Target, a YdeI/OmpD-associated family protein from Pseudomonadota: IIAFASAADWEAWLGAQPRTSSGVWLKFAKKSSGIASVSQPEAVEGALCHGWIDGQSNPVDKDFWLIRFTPRKARSRWS

Starting antibody Fv, numbered sequentially along each chain: VH: QVQLLQSGAELVRPGSSVKISCKASGYTFTNYGIHWVKQRPGQGLEWIGQINPKKGTAHYNGNFRDKATLTADKSSSTAYMHLSSLTSEDSAVYFCARSLYILFVLGYWGQGTLVTVSA VL: DIQMTQSPASLSVSVGETVTITCRASENILNLLIWYQQKQGKSPQLLVYAADKLADGVPSRFSGSGSGTQYSLKINSLQSEDFGSYYCQHSFTLPLTFGAGTKLEIK

Structure prediction before any mutation:
């Protein structure tokens, strides 16, 4: 579980990850908390730019959520 | 080269107030919260609160809700802490701090501001 | 609020010895534990975050470990520059809370 302090920090971390990564649970502050942190829209956008996708979300408490991010698998069709 | 430069030491009387500044440089001020930490002489560290400079929202340790007020000025990249109704218990070094790339991991610290409350 | 119980309160050891400082959280903090070093008259400095990750520039003789509610900071082959105070902190939620500290004195 990692909580990034800004969108730039999240994107830098993504760029350093191997494509074989098993993924990460991202902890981020809810908009209503007023805590300065990477936002959910920023996290999803950064993930897309690096070939990652969001998945399951789970609550933590009144201020925080978890969202699973994983590298996108190559879409296989009959080649 | 993230830097947090705090205002100078204060010698004040009981019952008065003081305002401490923390000027930030080397990063986008509005992207990170500023935390404040108290340390009494020979004592440990106590978290006072944090301010979100973009929204102006502050969060406080319950022990400081009636003591400290946190603000930020985006135009000067400066966070402030106002301490009211000072007593000898408020004599301490006060630090400002910012998170590293991971939230709430305080990787950047100001030099500290000594506040001495003396009759 | 999450309480952080740190031990020992003080320790007197010789250069070259190995030191372990412990920190217990009142609830599971999911490895979101930090260690700071503070020299007298200076600001705290980050040593370890996420329980076991060394901050940049921190010597490899420092190591963090633990999970759940129990965490440790270990200093192998203590050097004279390692004396000072050490504090744990959780980064799980607000309010942030610190352990009471460990004063490390060189014999």
């Amino acid at each position: 579980i990692i909580a990034f302090a800004s969108a730039a920090d999240w994107e830098a971390w993504l760029g350093a990850q191997p494509r074989t990564s098993s993924g990460v649970w991202l902890k981020f502050a809810k908009k209503s908390s007023g805590i300065a942190s990477v936002s959910q829209p920023e996290a999803v956008e950064g993930a897309l730019c690096h070939g990652w996708i969001d998945g399951q979300s789970n609550p933590v408490d009144k201020d925080f959520w978890l969202i699973r991010f994983t590298p996108r698998k190559a879409r296989s069709r009959w080649s | 080269q993230v830097q947090l430069l705090q205002s100078g030491a204060e010698l004040v009387r009981p019952g008065s107030s003081v305002k401490i500044s923390c000027k930030a440089s080397g990063y986008t001020f509005t992207n990170y919260g500023i935390h404040w930490v108290k340390q009494r002489p020979g004592q440990g560290l106590e978290w006072i609160g944090q301010i979100n400079p973009k929204k102006g929202t502050a969060h406080y340790n319950g022990n400081f809700r009636d003591k400290a007020t946190l603000t930020a000025d985006k135009s000067s990249s400066t966070a402030y802490m106002h301490l009211s109704s000072l007593t000898s218990e408020d004599s301490a070094v006060y630090f400002c701090a910012r998170s590293l790339y991971i939230l709430f991991v305080l990787g950047y610290w100001g030099q500290g501001t000594l506040v001495t409350v003396s009759a | 609020d999450i309480q952080m119980t740190q031990s020992p309160a003080s320790l007197s050891v010789s250069v070259g010895e190995t030191v372990t400082i412990t920190c217990r959280a009142s609830e599971n903090i999911l490895n979101l534990l930090i260690w700071y070093q503070q020299k007298q008259g200076k600001s705290p400095q980050l040593l370890v975050y996420a329980a076991d990750k060394l901050a940049d520039g921190v010597p490899s003789r420092f190591s963090g470990s633990g999970s759940g509610t129990q965490y440790s900071l270990k200093i192998n082959s203590l050097q004279s520059e390692d004396f000072g105070s050490y504090y744990c902190q959780h980064s799980f939620t607000l309010p942030l809370t610190f352990g009471a500290g460990t004063k490390l004195e060189i014999k």

The site spans the target's N-terminal stretch (Ile1 to Ser6), helical Asp9, the segment from Lys31 to Ser37, and a strand-and-loop patch including Lys27, Val60, Asp61 and Phe64. Structures and outcomes alike come from computed models of the complex, not from measurement.

The first round mutates heavy-chain tyrosine 101 to proline, and predicted affinity diminishes versus the starting design, our initial reference. This CDR-H3 tyrosine lies against the target's Phe4 and Asp9 and forms a backbone hydrogen bond with Ala5. The proline variant yields no reliable pose, so its contacts are unknown.

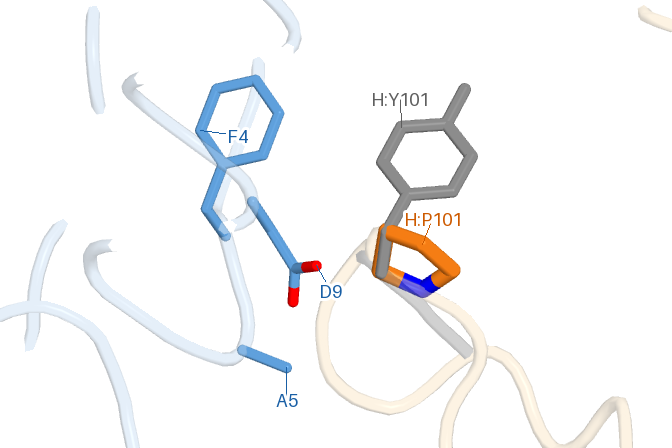
Heavy-chain tyrosine 101 to proline near Phe4, Ala5 and Asp9, with the old side chain gray, the new one orange and target residues blue. Each close-up shows one of several predicted models, with close polar atoms joined by dashes; a bond that most other predictions lack is treated as absent in the text.

If heavy-chain tyrosine 101 to leucine and light-chain leucine 30 to asparagine are introduced together, the target is expected to find a far looser partner. The first mutation removes the ring beside the target's Phe4; the second makes a hydrophobic CDR-L1 contact with Ile1 polar. Either could matter, and the complex is too uncertain to tell.

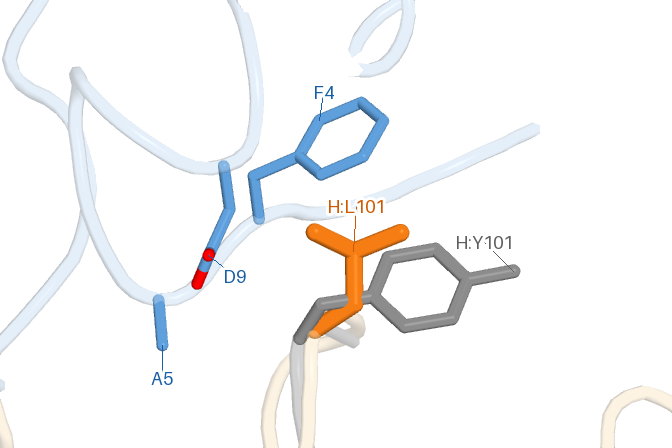
Heavy-chain tyrosine 101 to leucine, with target Phe4, Ala5 and Asp9.

With heavy-chain glycine 33 to arginine, leucine 103 to phenylalanine and phenylalanine 104 to asparagine installed, the model predicts a far inferior binder. Heavy-chain Gly33 only grazes the target's Ala36, Leu103 nestles among Ala3, Ala5, Ile35, Ser37 and Phe64, and Phe104 covers Ile35 and Phe64. No credible pose emerges; crowding and lost hydrophobic contact are both plausible causes.

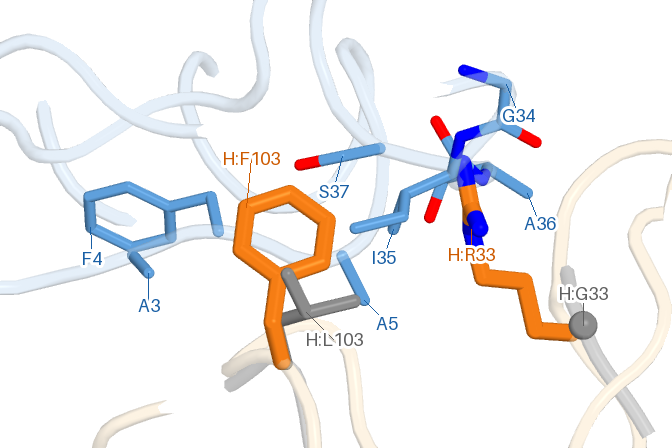
Heavy-chain leucine 103 to phenylalanine and glycine 33 to arginine, overlaid on the earlier pose near target Ala3, Ala5, Ile35 and Ala36.

In a word, the prediction for light-chain leucine 32 to glutamine is better. The CDR-L1 leucine only brushes the target's Ile1 and Lys27, whereas glutamine hydrogen-bonds to Lys27. An amide probably suits this charged neighbor, enough to offset a lost bond from heavy-chain Lys55 to the target's Lys31 backbone. This variant becomes the reference.

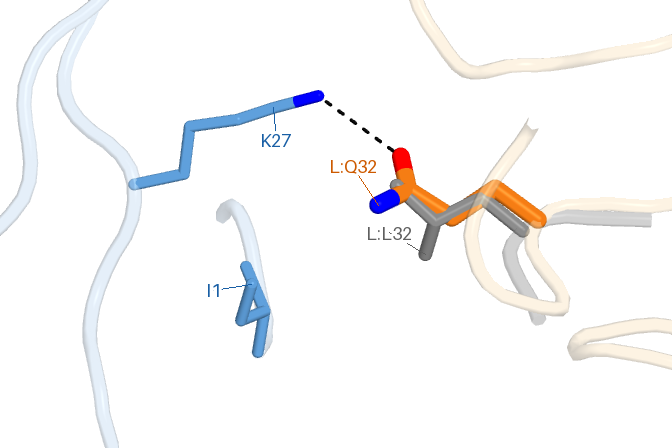
Light-chain leucine 32 to glutamine, with target Ile1 and Lys27.

Consider heavy-chain leucine 100 to methionine, tyrosine 101 to phenylalanine and phenylalanine 104 to glutamine, which together worsen predicted binding sharply. The variant cannot be placed reliably. The first two mutations, beside the target's Ala5 and Asp9, are conservative, so the polar replacement against Ile35 and Phe64 is the natural suspect, though it is not isolated.

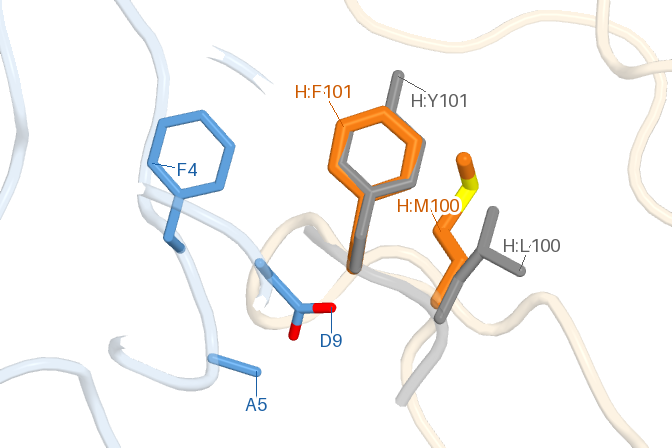
Heavy-chain tyrosine 101 to phenylalanine and leucine 100 to methionine, with target Phe4, Ala5 and Asp9.

For heavy-chain tyrosine 101 to proline with phenylalanine 104 to leucine, computed affinity falls below the reference. Proline keeps the target's Ala5 and Asp9 but loses Phe4, and the smaller leucine keeps Phe64 but loses Ile35. Heavy-chain Gln50 picks up Ile35 and the Ala36 backbone, while heavy-chain Tyr32 lets go of Ser6. Light-chain Gln32 switches from Lys27 to the Ile1 backbone. The gains apparently do not cover the losses.

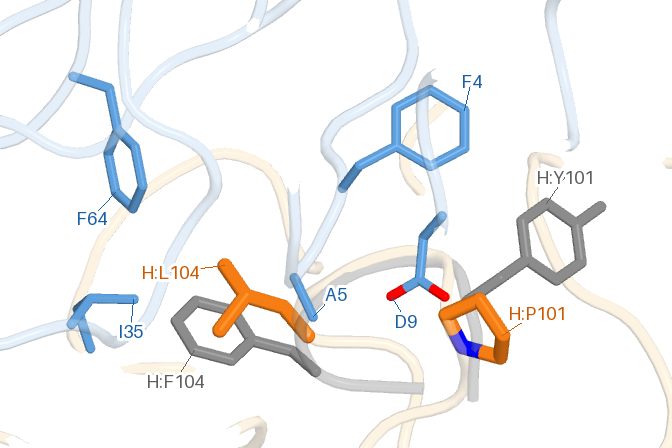
Heavy-chain tyrosine 101 to proline and phenylalanine 104 to leucine, with target Phe4, Ala5, Asp9, Ile35 and Phe64.

If heavy-chain tyrosine 101 to proline goes into the current reference alone, the target is predicted to find a looser partner. The backbone bond to Ala5 survives, as it can through proline's carbonyl. Heavy-chain Leu103 takes over Phe4, light-chain Ser91 bonds to Lys27 and light-chain Leu94 reaches Phe64. However, heavy-chain Tyr32 loses its Ser6 bond and its packing against Ser6 and Asp9, which may explain the decline.

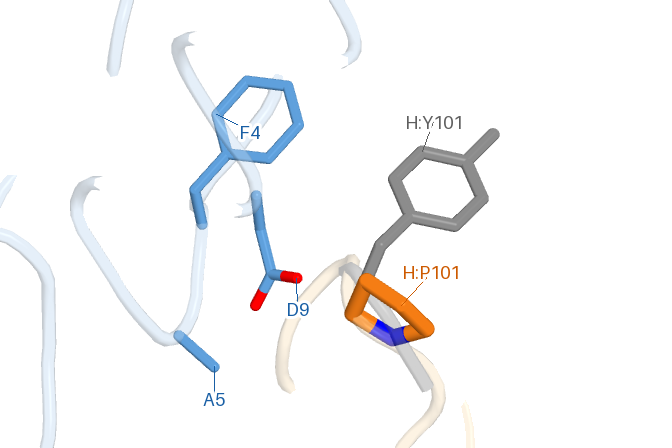
Heavy-chain tyrosine 101 to proline, with target Phe4, Ala5 and Asp9.

With heavy-chain asparagine 52 to leucine and leucine 103 to glutamine installed, the binder is modelled as far inferior. The CDR-H2 asparagine rests against the target's Ala36, and the CDR-H3 leucine fills a largely nonpolar hollow by Ala3, Ala5 and Ile35. Burying an amide there is probably costly, but there is no dependable pose and neither mutation is tested alone.

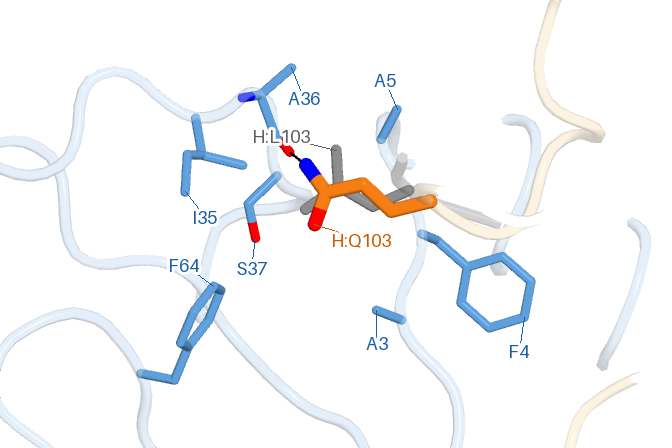
Heavy-chain leucine 103 to glutamine, with target Ala3, Ala5, Ile35, Ser37 and Phe64.

To sum up heavy-chain tyrosine 101 to proline with light-chain phenylalanine 92 to tryptophan, the prediction is much better. The CDR-L3 tryptophan keeps the backbone bond to the target's Lys27 and spreads its larger ring across Ile1, Lys27 and Val60. Proline again holds Ala5 and Asp9, and heavy-chain Gln50, heavy-chain Tyr32 and light-chain Gln32 shift as they do in the sixth round.

Because proline alone lowers predicted affinity on this same reference, tryptophan appears to drive the gain, though it may need the proline beside it in the design. Both carry forward into the new reference.

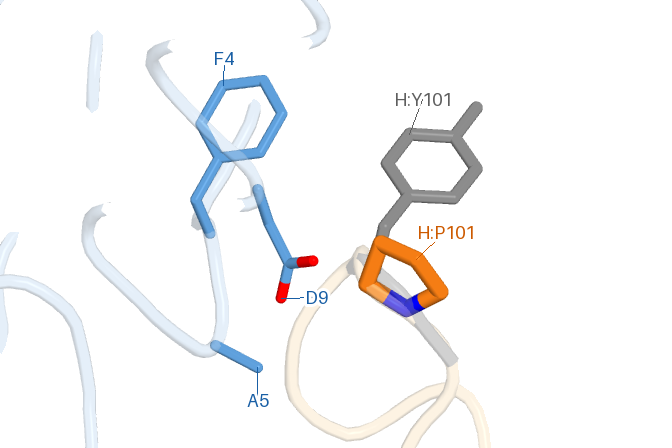
Heavy-chain tyrosine 101 to proline, with target Phe4, Ala5 and Asp9.

Consider next heavy-chain asparagine 31 to serine, histidine 59 to alanine and serine 99 to threonine, which together improve predicted binding. The new serine, like the asparagine, only skims the target's Ala5 and Ser6. Alanine, in CDR-H2, gives up histidine's bond to the Ser33 backbone but stays against Ile35, and threonine comes just within reach of Ala5. These contacts do not explain the gain. All three mutations join the reference.

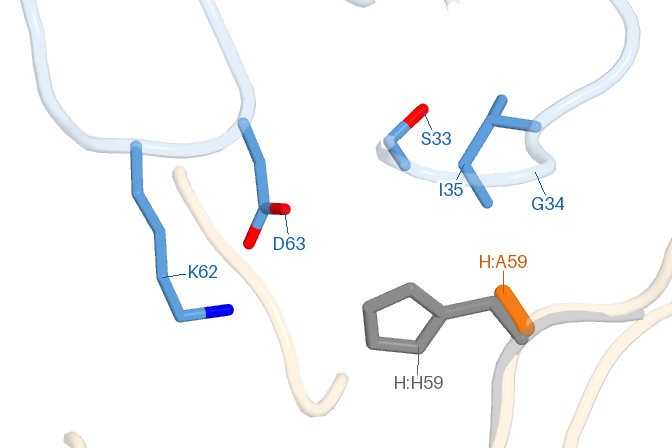
Heavy-chain histidine 59 to alanine, with target Ser33, Gly34 and Ile35.

For heavy-chain phenylalanine 104 to arginine, predicted affinity drops steeply from the reference. No trustworthy pose remains. This single mutation replaces the ring against the target's Ile35 and Phe64 with a positive charge, near Lys27 too, which suggests that the position needs a hydrophobe.

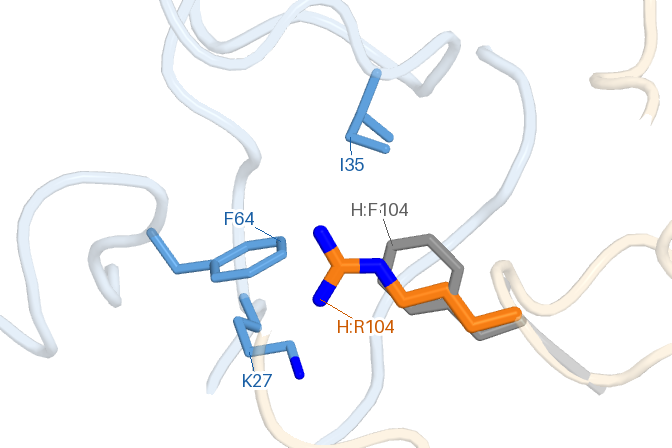
Heavy-chain phenylalanine 104 to arginine, overlaid on the earlier pose with target Lys27, Ile35 and Phe64.

If heavy-chain tyrosine 32 to glutamate, asparagine 52 to lysine and leucine 103 to isoleucine are engineered in, the target is expected to find a much looser partner. The CDR-H1 tyrosine lies against the target's Ala5 and hydrogen-bonds to Asp9; glutamate instead brings a like charge close to Asp9. Lysine still meets Ala36. Isoleucine keeps Ala3 and Ala5 but loses Ile35 and Ser37. Repulsion and poorer filling probably both contribute, despite a regained contact between light-chain Leu30 and Ile1.

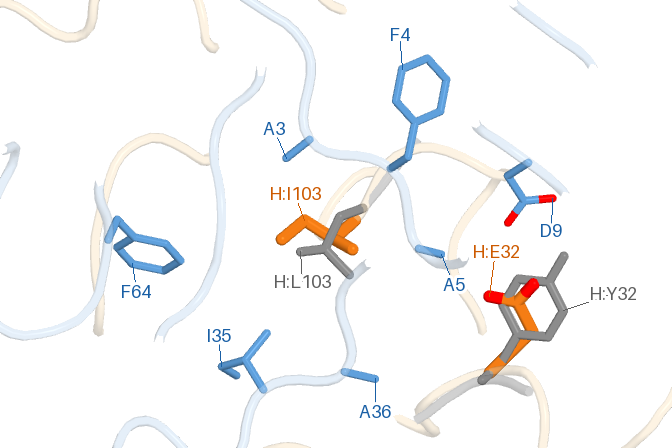
Heavy-chain leucine 103 to isoleucine and tyrosine 32 to glutamate, with target Ala3, Ala5, Asp9 and Ile35.

With heavy-chain leucine 103 to threonine and light-chain tryptophan 92 to isoleucine installed, the computed result is a far inferior binder. Threonine adds hydrogen bonds to the target's Ala3 and Ala5 backbone but no longer reaches Ile35 or Ser37. Isoleucine keeps the backbone bond to Lys27 while losing the ring's contacts with Ile1, Lys27 and Val60. Light-chain Leu30 again meets Ile1, but neither that nor the extra bonds seems to replace the lost packing.

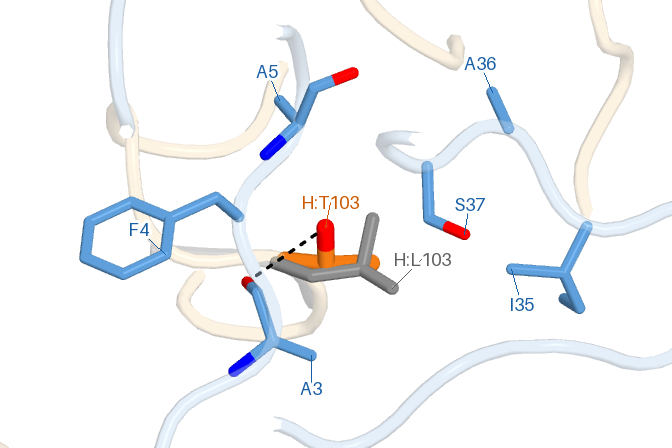
Heavy-chain leucine 103 to threonine, with target Ala3, Ala5, Ile35 and Ser37.

Summed up, heavy-chain asparagine 52 to methionine with light-chain tryptophan 92 to glutamate is predicted to be much worse. The pose is unresolved. Glutamate might pair with the target's Lys27, but it removes the broad ring over Ile1 and Val60 and sits near acidic Asp61. The longer methionine beside Ala36 may also contribute.

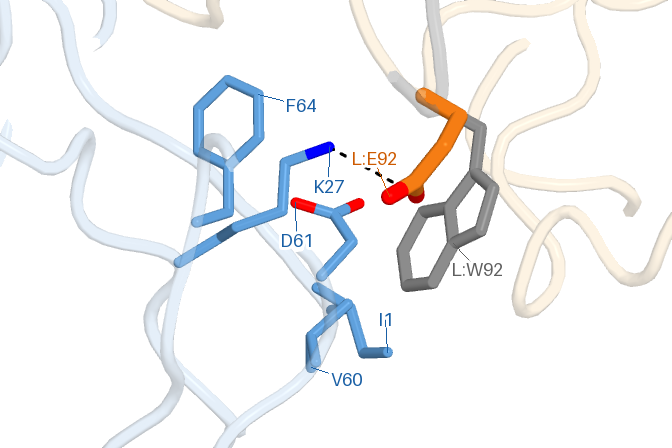
Light-chain tryptophan 92 to glutamate, with target Ile1, Lys27, Val60 and Asp61.

Consider heavy-chain threonine 57 to serine and phenylalanine 104 to glutamate with light-chain threonine 93 to leucine, which greatly worsen modelled binding. Serine grazes the target's Gly34 just as threonine does, and leucine firms up a faint contact with Phe64. Glutamate makes only glancing contact with Lys27, Ile35 and Phe64, so losing the phenylalanine is the likeliest cause.

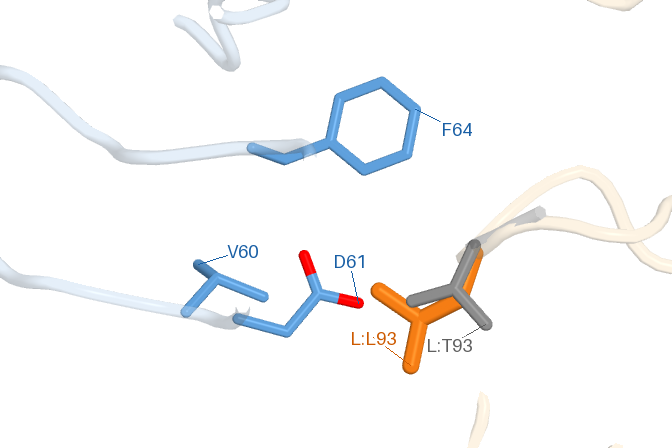
Light-chain threonine 93 to leucine, with target Val60, Asp61 and Phe64.

The best design is the reference from the tenth round, with a confidently modelled interface and far better predicted binding than the start. It carries heavy-chain Ser31, Ala59, Thr99 and Pro101, and light-chain Gln32 and Trp92.

Final sequence: VH: QVQLLQSGAELVRPGSSVKISCKASGYTFTSYGIHWVKQRPGQGLEWIGQINPKKGTAAYNGNFRDKATLTADKSSSTAYMHLSSLTSEDSAVYFCARTLPILFVLGYWGQGTLVTVSA VL: DIQMTQSPASLSVSVGETVTITCRASENILNQLIWYQQKQGKSPQLLVYAADKLADGVPSRFSGSGSGTQYSLKINSLQSEDFGSYYCQHSWTLPLTFGAGTKLEIK

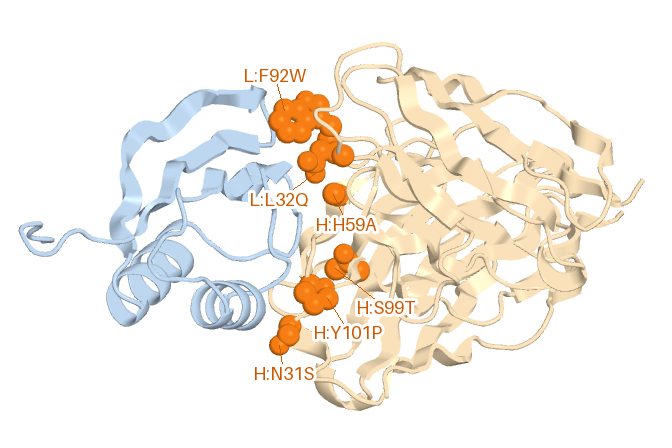
The final complex, with the target pale blue, the binder pale orange and side chains that differ from the start as orange spheres.

Against this target, the predictions favor a hydrophobic CDR-H3 anchored by backbone bonds to Ala3 and Ala5. Heavy-chain Leu103 reaches from those alanines to Ile35 and Ser37, and heavy-chain Phe104 covers Ile35 and Phe64. Every variant replacing either fares worse, though usually alongside other mutations. On the light chain, the models favor a broad tryptophan at 92 across the target's Ile1, Lys27 and Val60, and a hydrogen-bonding glutamine at 32 near Ile1 and Lys27. Heavy-chain Tyr32 supplies a neutral donor to Asp9, and heavy-chain Gln50 bonds to the Gly34 and Ala36 backbone.

The predictions argue against polar or charged side chains at heavy-chain 103 and 104, an acid facing the target's Asp9, and smaller residues at light-chain 92. Proline at heavy-chain 101 is favored only together with the light-chain tryptophan.